Biochemist: The target is an RNA 2',3'-cyclic phosphodiesterase from Bacilli, and the binder is a nanobody.

Target sequence: MSGAPHYFIGIHLPEELQNYFSKWQEALTNKLPYKQWYNKKDLHITLKFLGAMEEEKLDMLSESLLSAKNFSSFDIQLGGIGTFGNPTKPRVLWAGVQKNDRLEELHHLVEQRAAQLGFPKENRIYRPHITLAKRWKAHPQEDYTDSLTNIQKQYTETKIMHVGEVIVFQIHPGRKQKYEPVKTYVLRKVSNS

Starting nanobody: QVQLVESGGGSVQAGGSLRLSCAASGVDFSNVQLGWFRQAPGKQREFVAAIDFVFGEIYYADSVKGRFTITRDNAKNTMYLQMDSLKPEDTAVYYCNARFIANYFGSDNYWGQGTQVTVSS

This is the structural model for those sequences.
């Protein structure tokens, strides 16, 4: 049985924002036919998906990521509803992350450290987001484009989130709460502004 | 500001072909999902095809798979819909659609004015 644990590097949402976005999920679960709605405690922003690895490689990556502690903490804006996939039945429903140069720099740092250890380089443009739901249910006769457009117009409120940590998460597919922090890197505190 | 202009509509016999164009201004194609929708008289607007430049994926409605092909020309900021083996059921006004998928809030959803396609039996 291929049982090596799977991991990703990401940014944790604080409890207040988990609660905030879970209200979006509650309002939308009866309107949009997704098979999987994320547990609010699993809500996150992904920096890099790592896949399966053995403990030795995890340890090497964890040592390489220590340099994240020199990265200054920063704020980002969250909000908006978007989708990835077929516009009539998109595979992913997400809450948005506003373009932020510091987040892009942090993503680049994470990509560089992983690449030094032989992890595949991501060739697609980084699109930070918070997945709310995924895996559209099979509804071949239905087109949800107008419903999704109306939802996007309704969900425009924004929230500020402080990014003070980078976390390596282990994925536990069989659990209700699937993501376990296994390494945490506290970013450098900004003493002004 | 975003502007979308469709062209290439017209009348053809069943089995014929048409090529629709959507010229875009004020949009960077590397950050959008582009699509074609259509609306026949007395019917709701329906999805035809889309190209997702964020992930490089192409989607078609089941009713047009194998007959329609969506493409783009980034140098001309133009999206195309090649429509082959046309049927009378394809008669509709065809609309170009653009949706920004930036790394933050809500894509703006922009529509062209539409171009008529008429397929006679």
């Amino acid at each position: 049985m291929s049982g090596a644990p799977h991991y990703f590097i990401g940014i944790h949402l604080p409890e207040e924002l988990q609660n905030y976005f879970s209200k979006w999920q509650e309002a939308l679960t009866n309107k949009l036919p997704y098979k999987q709605w994320y547990n609010k405690k699993d809500l996150h922003i992904t920096l890099k998906f790592l896949g399966a690895m053995e403990e030795e490689k995890l340890d090497m990556l964890s040592e390489s990521l220590l340099s994240a502690k020199n990265f200054s903490s920063f704020d980002i804006q969250l909000g908006g509803i978007g989708t990835f996939g077929n516009p009539t039945k998109p595979r992913v429903l997400w809450a948005g992350v506003q373009k932020n140069d510091r987040l892009e720099e942090l993503h680049h740092l994470v990509e560089q450290r992983a690449a030094q250890l032989g992890f595949p380089k991501e060739n697609r443009i980084y699109r930070p987001h918070i997945t709310l739901a995924k895996r559209w249910k099979a509804h071949p006769q239905e087109d949800y484009t107008d419903s999704l457009t109306n939802i996007q117009k309704q969900y425009t409120e924004t929230k500020i989130m402080h990014v003070g940590e980078v976390i390596v998460f282990q994925i536990h597919p069989g659990r209700k709460q699937k993501y376990e922090p296994v390494k945490t890197y506290v970013l450098r505190k900004v003493s002004n502004s | 500001q975003v502007q979308l202009v469709e062209s290439g509509g017209g009348s053809v016999q069943a089995g014929g072909s048409l090529r629709l164009s959507c010229a875009a201004s004020g949009v960077d194609f590397s950050n959008v999902q582009l699509g074609w929708f259509r609306q026949a008289p007395g019917k709701q607007r329906e999805f035809v095809a889309a190209i997702d430049f964020v992930f490089g994926e192409i989607y078609y409605a089941d009713s047009v798979k194998g007959r329609f092909t969506i493409t783009r020309d980034n140098a001309k900021n133009t999206m195309y819909l090649q429509m082959d083996s046309l049927k009378p059921e394809d008669t509709a006004v065809y609309y170009c659609n653009a949706r920004f998928i930036a790394n933050y809030f809500g894509s703006d959803n922009y529509w062209g004015q539409g171009t008529q396609v008429t397929v006679s039996s």

Where is the site?

Structural biologist: It spans the target's strands around F84 and W94 and nearby loops bearing P87, Q98, R124 and R127. Numbering runs sequentially along each chain. Every structure and outcome here is computed, with nothing measured in an assay. Each candidate is compared with the template, the best design so far.

Biochemist: Do S to D at position 30 and S to T at position 107 strengthen binding?

Structural biologist: No, predicted binding weakens. In CDR1, D30 keeps the backbone hydrogen bond to target R127 and adds contact with I125. In CDR3, T107 grazes target Q152, as serine does. These contacts don't explain the loss.

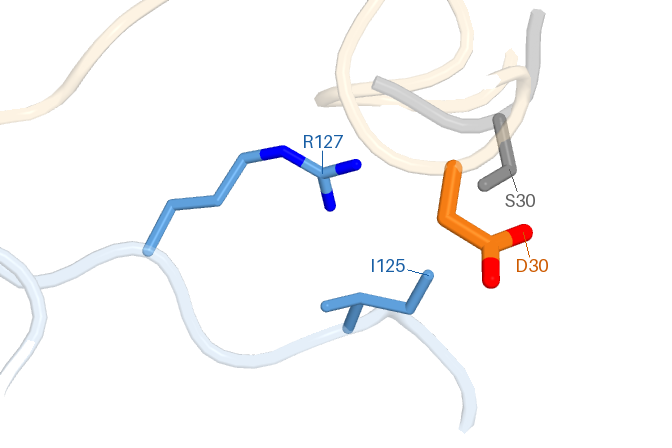
S to D at position 30 beside target I125 and R127, with the old side chain gray, the new orange and the target blue. Here and below, any dashes link polar atoms that lie close in one sampled model; the text follows the consensus of the predictions, so the two can differ.

Biochemist: Assess whether V to Y at position 54, Y to G at 104 and S to T at 107 damage binding.

Structural biologist: They don't; predicted binding improves greatly, making this the template. In CDR2, Y54 keeps valine's contact with target F84, trades R127 for H129 and makes a backbone hydrogen bond to R124. Position 104 gives up packing against target V97 and Q98, but G104 and T107 now pair backbone to backbone with V97 and I81. Glycine may let CDR3 lie closer, though no edit is isolated.

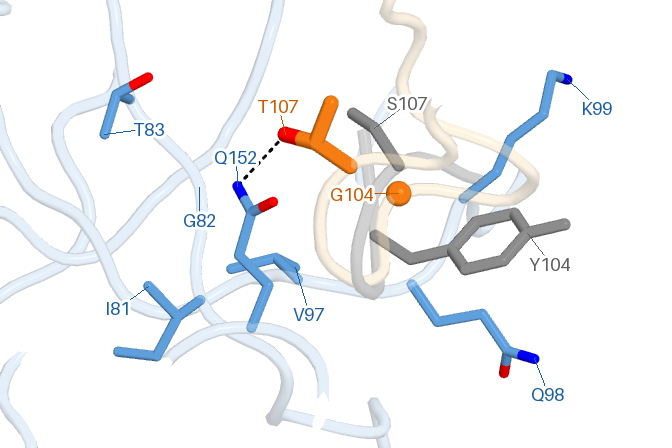
Y to G at position 104 and S to T at 107, with target I81, V97 and Q98.

Biochemist: Gain, loss or no change from Y to R at position 54, F to Y at 55 and E to G at 57?

Structural biologist: A large predicted loss. R54 merely brushes target R124 and R127, whose positive charges may repel it. Y55 retains target F84 but loses G85, R91 and V92, and G57 cannot make glutamate's salt bridge to R91.

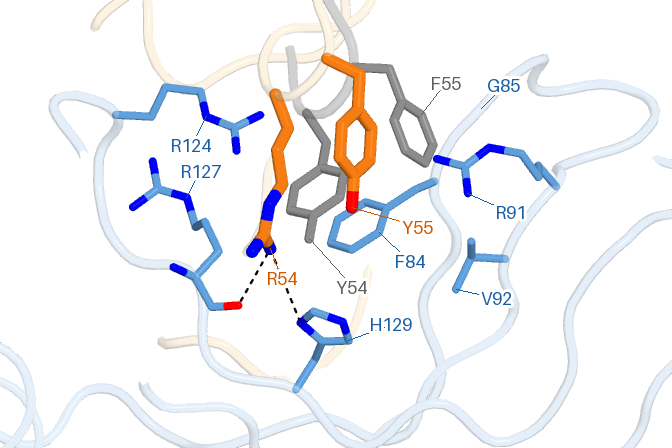
Y to R at position 54 and F to Y at 55, with target F84, R91 and R124.

Biochemist: Which way do F to S at position 29, Q to N at 33 and F to L at 105 shift affinity?

Structural biologist: Upward, by prediction, and all three join the template. Position 29 has no steady contact either way. N33 loses glutamine's hydrogen bond to target G85 and its contact with P87, which binder R99 picks up. L105 keeps phenylalanine's contacts with target L78, G79, Q98 and T158, dropping Q77. Binder S30 regains a backbone bond to R127. The cause of the gain is unclear.

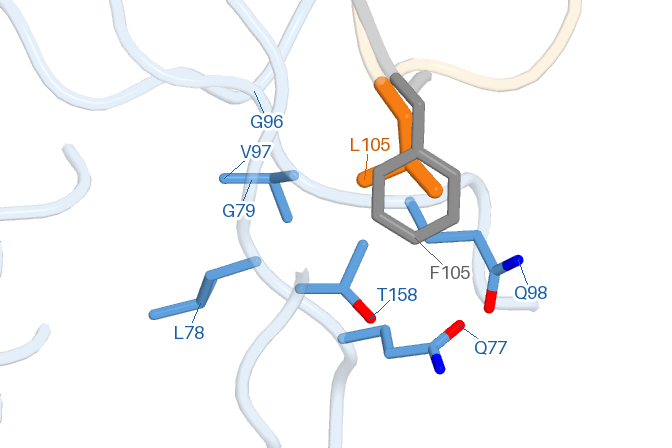
F to L at position 105, with target L78, G79, Q98 and T158.

Biochemist: Do Y to P at position 54 and N to G at 103 give stronger binding?

Structural biologist: No, modelled binding weakens sharply and the pose shifts. P54 holds only target F84, losing R124 and R127; proline lacks both tyrosine's reach and a backbone NH. Position 103 trades its backbone pairing with target K99 for a bond to Q98.

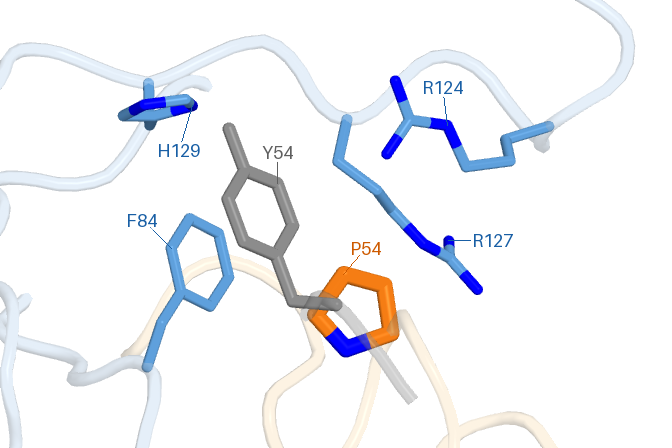
Y to P at position 54, with target F84, R124 and R127.

Biochemist: Is binding harmed by N to G at position 31, Y to F at 59 and G to Y at 104?

Structural biologist: It is; predicted binding suffers. G31 loses asparagine's hydrogen bond to target R127, while F59 lies against G85 and N86 as tyrosine does. Y104 forfeits the pairing with target V97 and finds no steady contact, consistent with that spot suiting glycine.

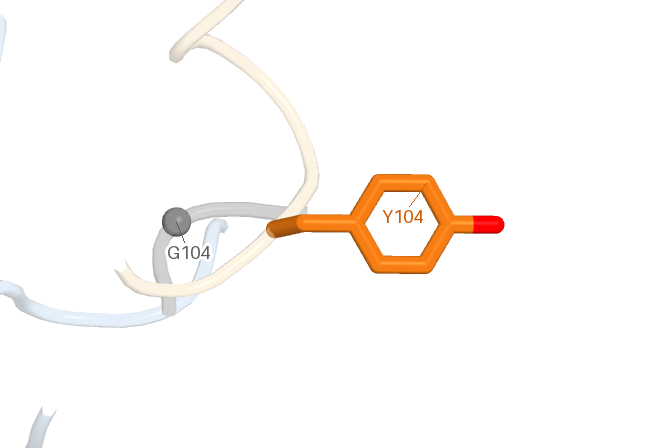
G to Y at position 104, with the old binder laid onto the new pose.

Biochemist: Gain or loss from D to M at position 52, F to I at 53 and E to I at 57?

Structural biologist: A large predicted loss, with no reliable pose. In the template, D52 hydrogen-bonds to the backbone of target G85, F53 rests on R127 and E57 pairs with R91. Hydrophobic side chains can't replace those two polar links, which may explain it.

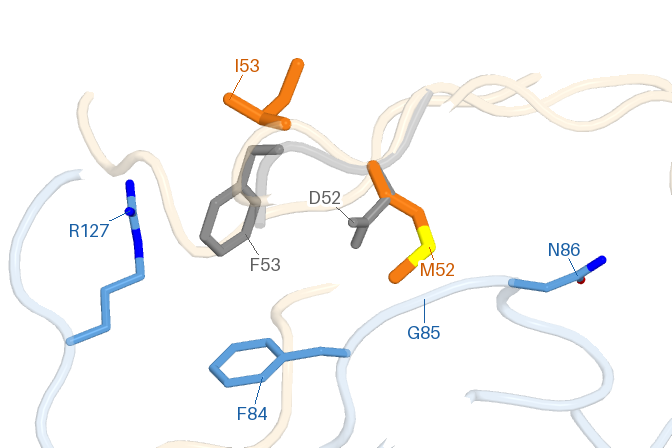
D to M at position 52 and F to I at 53, laid onto the template's pose by target G85 and R127.

Biochemist: Predict how F to S at position 53 and F to Y at 55 shift affinity.

Structural biologist: Downward; affinity likely drops. S53 hardly reaches target R127, where phenylalanine offers a broad face. Y55 keeps target F84, G85 and R91 but loses V92. Farther away, CDR3 loses its backbone pairings with target V97 and K99, despite new contacts with Q98.

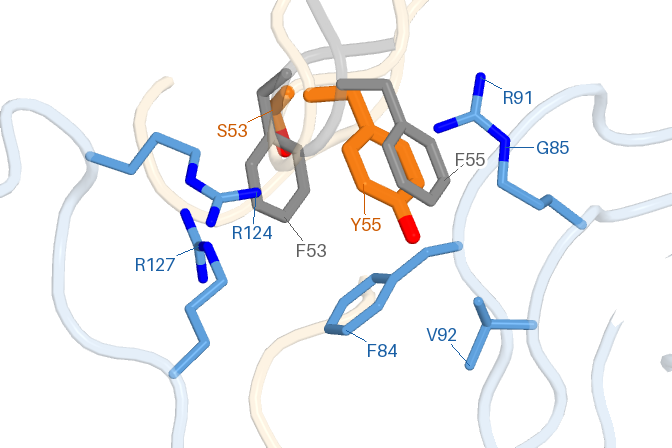
F to S at position 53 and F to Y at 55, with target F84, V92 and R127.

Biochemist: Do D to M at position 52 and F to Y at 55 tighten binding?

Structural biologist: No, computed binding is far weaker. M52 loses the hydrogen bond to target G85. Y55 leaves the F84 patch to bond with target R124, perhaps because its hydroxyl prefers a polar partner. Binder Y54 also loses F84, and framework R45 loses its salt bridge to target D146.

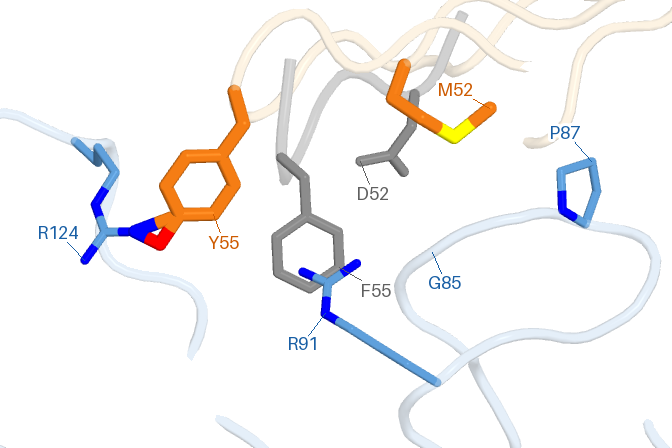
D to M at position 52 and F to Y at 55 near target G85 and R124, with the old binder laid onto the new pose.

Biochemist: Assess whether D to L at position 52 and F to S at 55 hurt binding.

Structural biologist: They do; predicted binding suffers badly. L52 still touches target G85, but its side chain cannot hydrogen-bond. S55 makes no steady contact, probably being too small and polar for phenylalanine's patch.

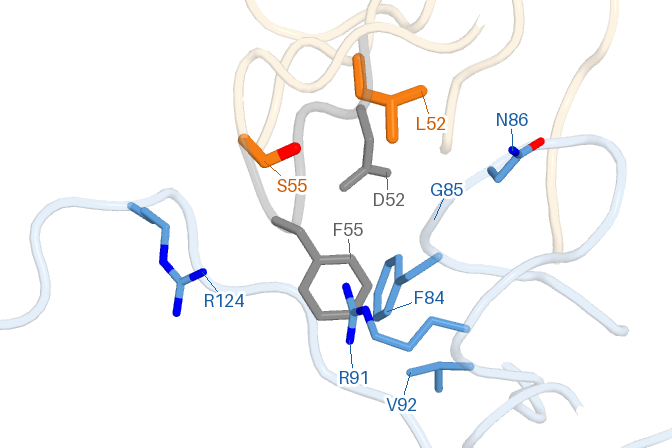
D to L at position 52 and F to S at 55, with target F84, G85 and V92.

Biochemist: Gain, loss or no change from F to Q at position 55, I to Y at 101 and G to S at 106?

Structural biologist: A large modelled loss. Q55 leaves the F84 patch for target R124. Y101 keeps target W94 but exchanges isoleucine's F84 contact for a hydrogen bond to the T83 backbone. S106 loses glycine's light contacts around target I81. Uncovering F84 plausibly costs more than the new bonds repay.

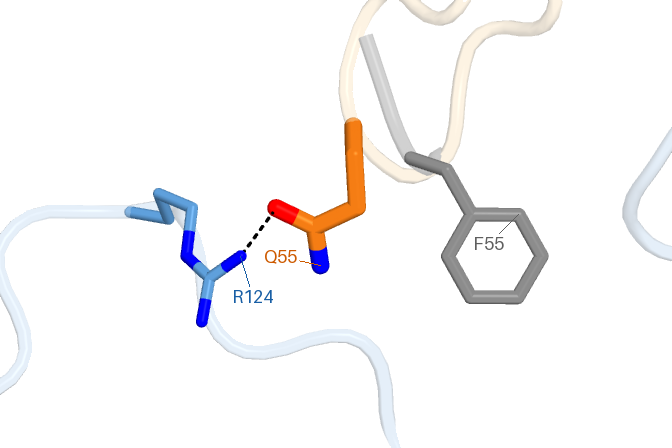
F to Q at position 55 beside target R124, with the old binder laid onto the new pose.

Biochemist: Where does affinity go with S to D at position 30, F to L at 53 and G to S at 106?

Structural biologist: Steeply down, by prediction, and the pose shifts. D30 and L53 both lose target R127, and S106 again has no steady contact. Binder D62 also ends up near target E142, a like charge.

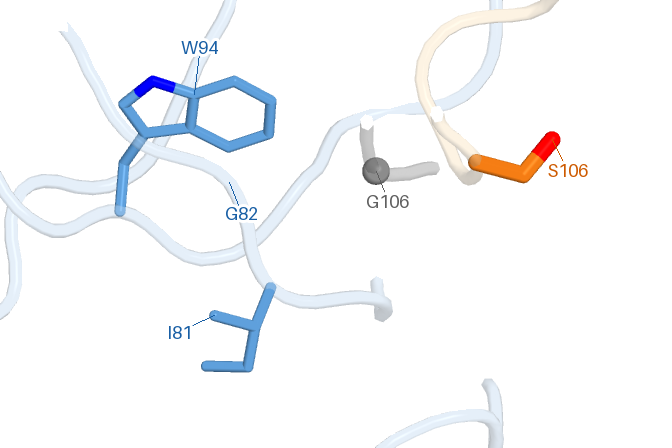
G to S at position 106, with target I81, G82 and W94.

Biochemist: Do Y to R at position 54 and E to L at 57 strengthen binding?

Structural biologist: No, predicted binding is much weaker, and no trustworthy pose emerges. The edits remove the ring against target F84 and the salt bridge to R91. They also make CDR2 more positive, probably a poor match for this arginine-rich surface.

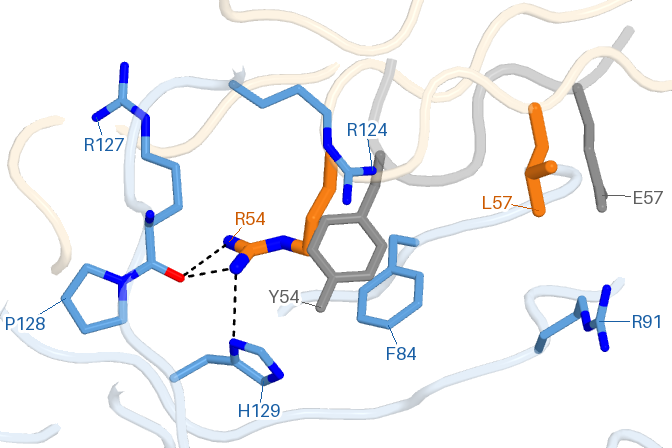
Y to R at position 54 and E to L at 57, with target F84, R91, R124 and R127.

Biochemist: Do S to A at position 30 and N to T at 109 damage binding?

Structural biologist: They don't; predicted binding improves, and this becomes the template. A30 keeps the bond to target R127, which uses the backbone and needs no hydroxyl. T109 skims target T149, like asparagine, and also Q152. Binder N103 gains contact with target Q98. Such small differences leave the gain largely unexplained.

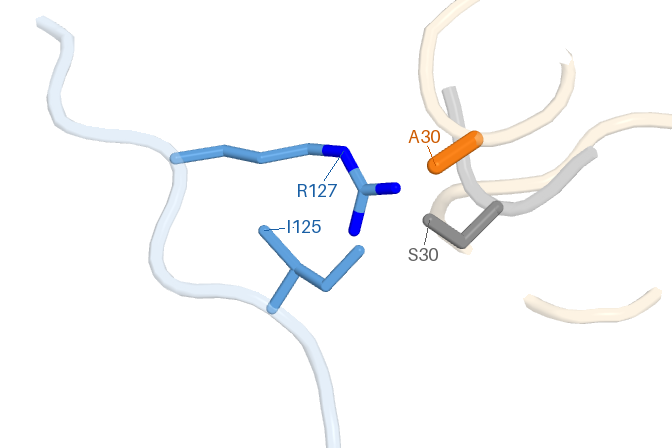
S to A at position 30, with target I125 and R127.

Biochemist: Gain or loss from N to S at position 31, E to L at 57 and Y to N at 59?

Structural biologist: A large predicted loss, without a dependable pose. N31 only grazes target R127 in the template, so losing the R91 salt bridge and the ring against G85 and N86 seems likelier to matter.

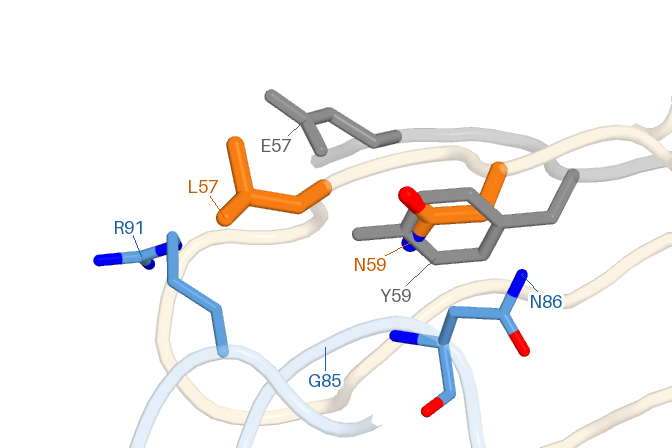
E to L at position 57 and Y to N at 59, with target G85, N86 and R91.

Biochemist: Which design is best overall?

Structural biologist: The template carrying S29, A30, N33, Y54, G104, L105, T107 and T109. It is predicted to bind far better than the start, with a confidently modelled interface.

Final nanobody: QVQLVESGGGSVQAGGSLRLSCAASGVDSANVNLGWFRQAPGKQREFVAAIDFYFGEIYYADSVKGRFTITRDNAKNTMYLQMDSLKPEDTAVYYCNARFIANGLGTDTYWGQGTQVTVSS

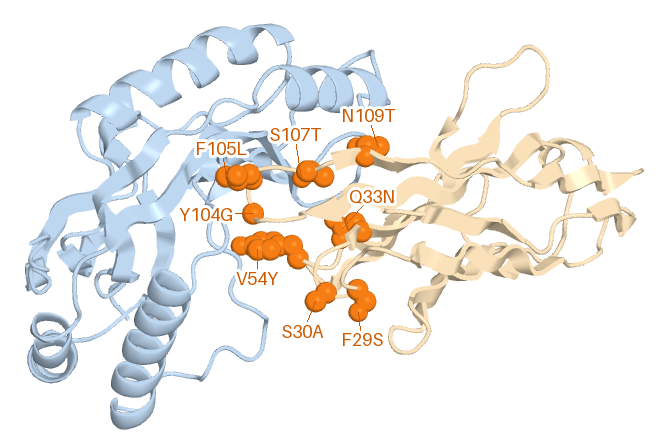
The final complex, with the target pale blue, the binder pale orange and side chains that differ from the start as orange spheres.

Biochemist: What does this target want from a binder?

Structural biologist: The predictions favor an aromatic CDR2 with well-placed acids: F53 on target R127, Y54 and F55 on F84, Y59 on G85 and N86, D52 bonding to the G85 backbone and E57 pairing with R91. In CDR3, they favor G104 and T107 pairing with the target's backbone, and hydrophobic I101 and L105 against W94 and L78. Framework F47 covers target P87, and R45 pairs with D146.

They disfavor losing either CDR2 acid, arginine or proline at 54, polar groups at 55, smaller side chains at 53, aspartate at 30, and replacing glycine at 104 or 106. Every candidate combines edits, so each single-position preference remains an inference.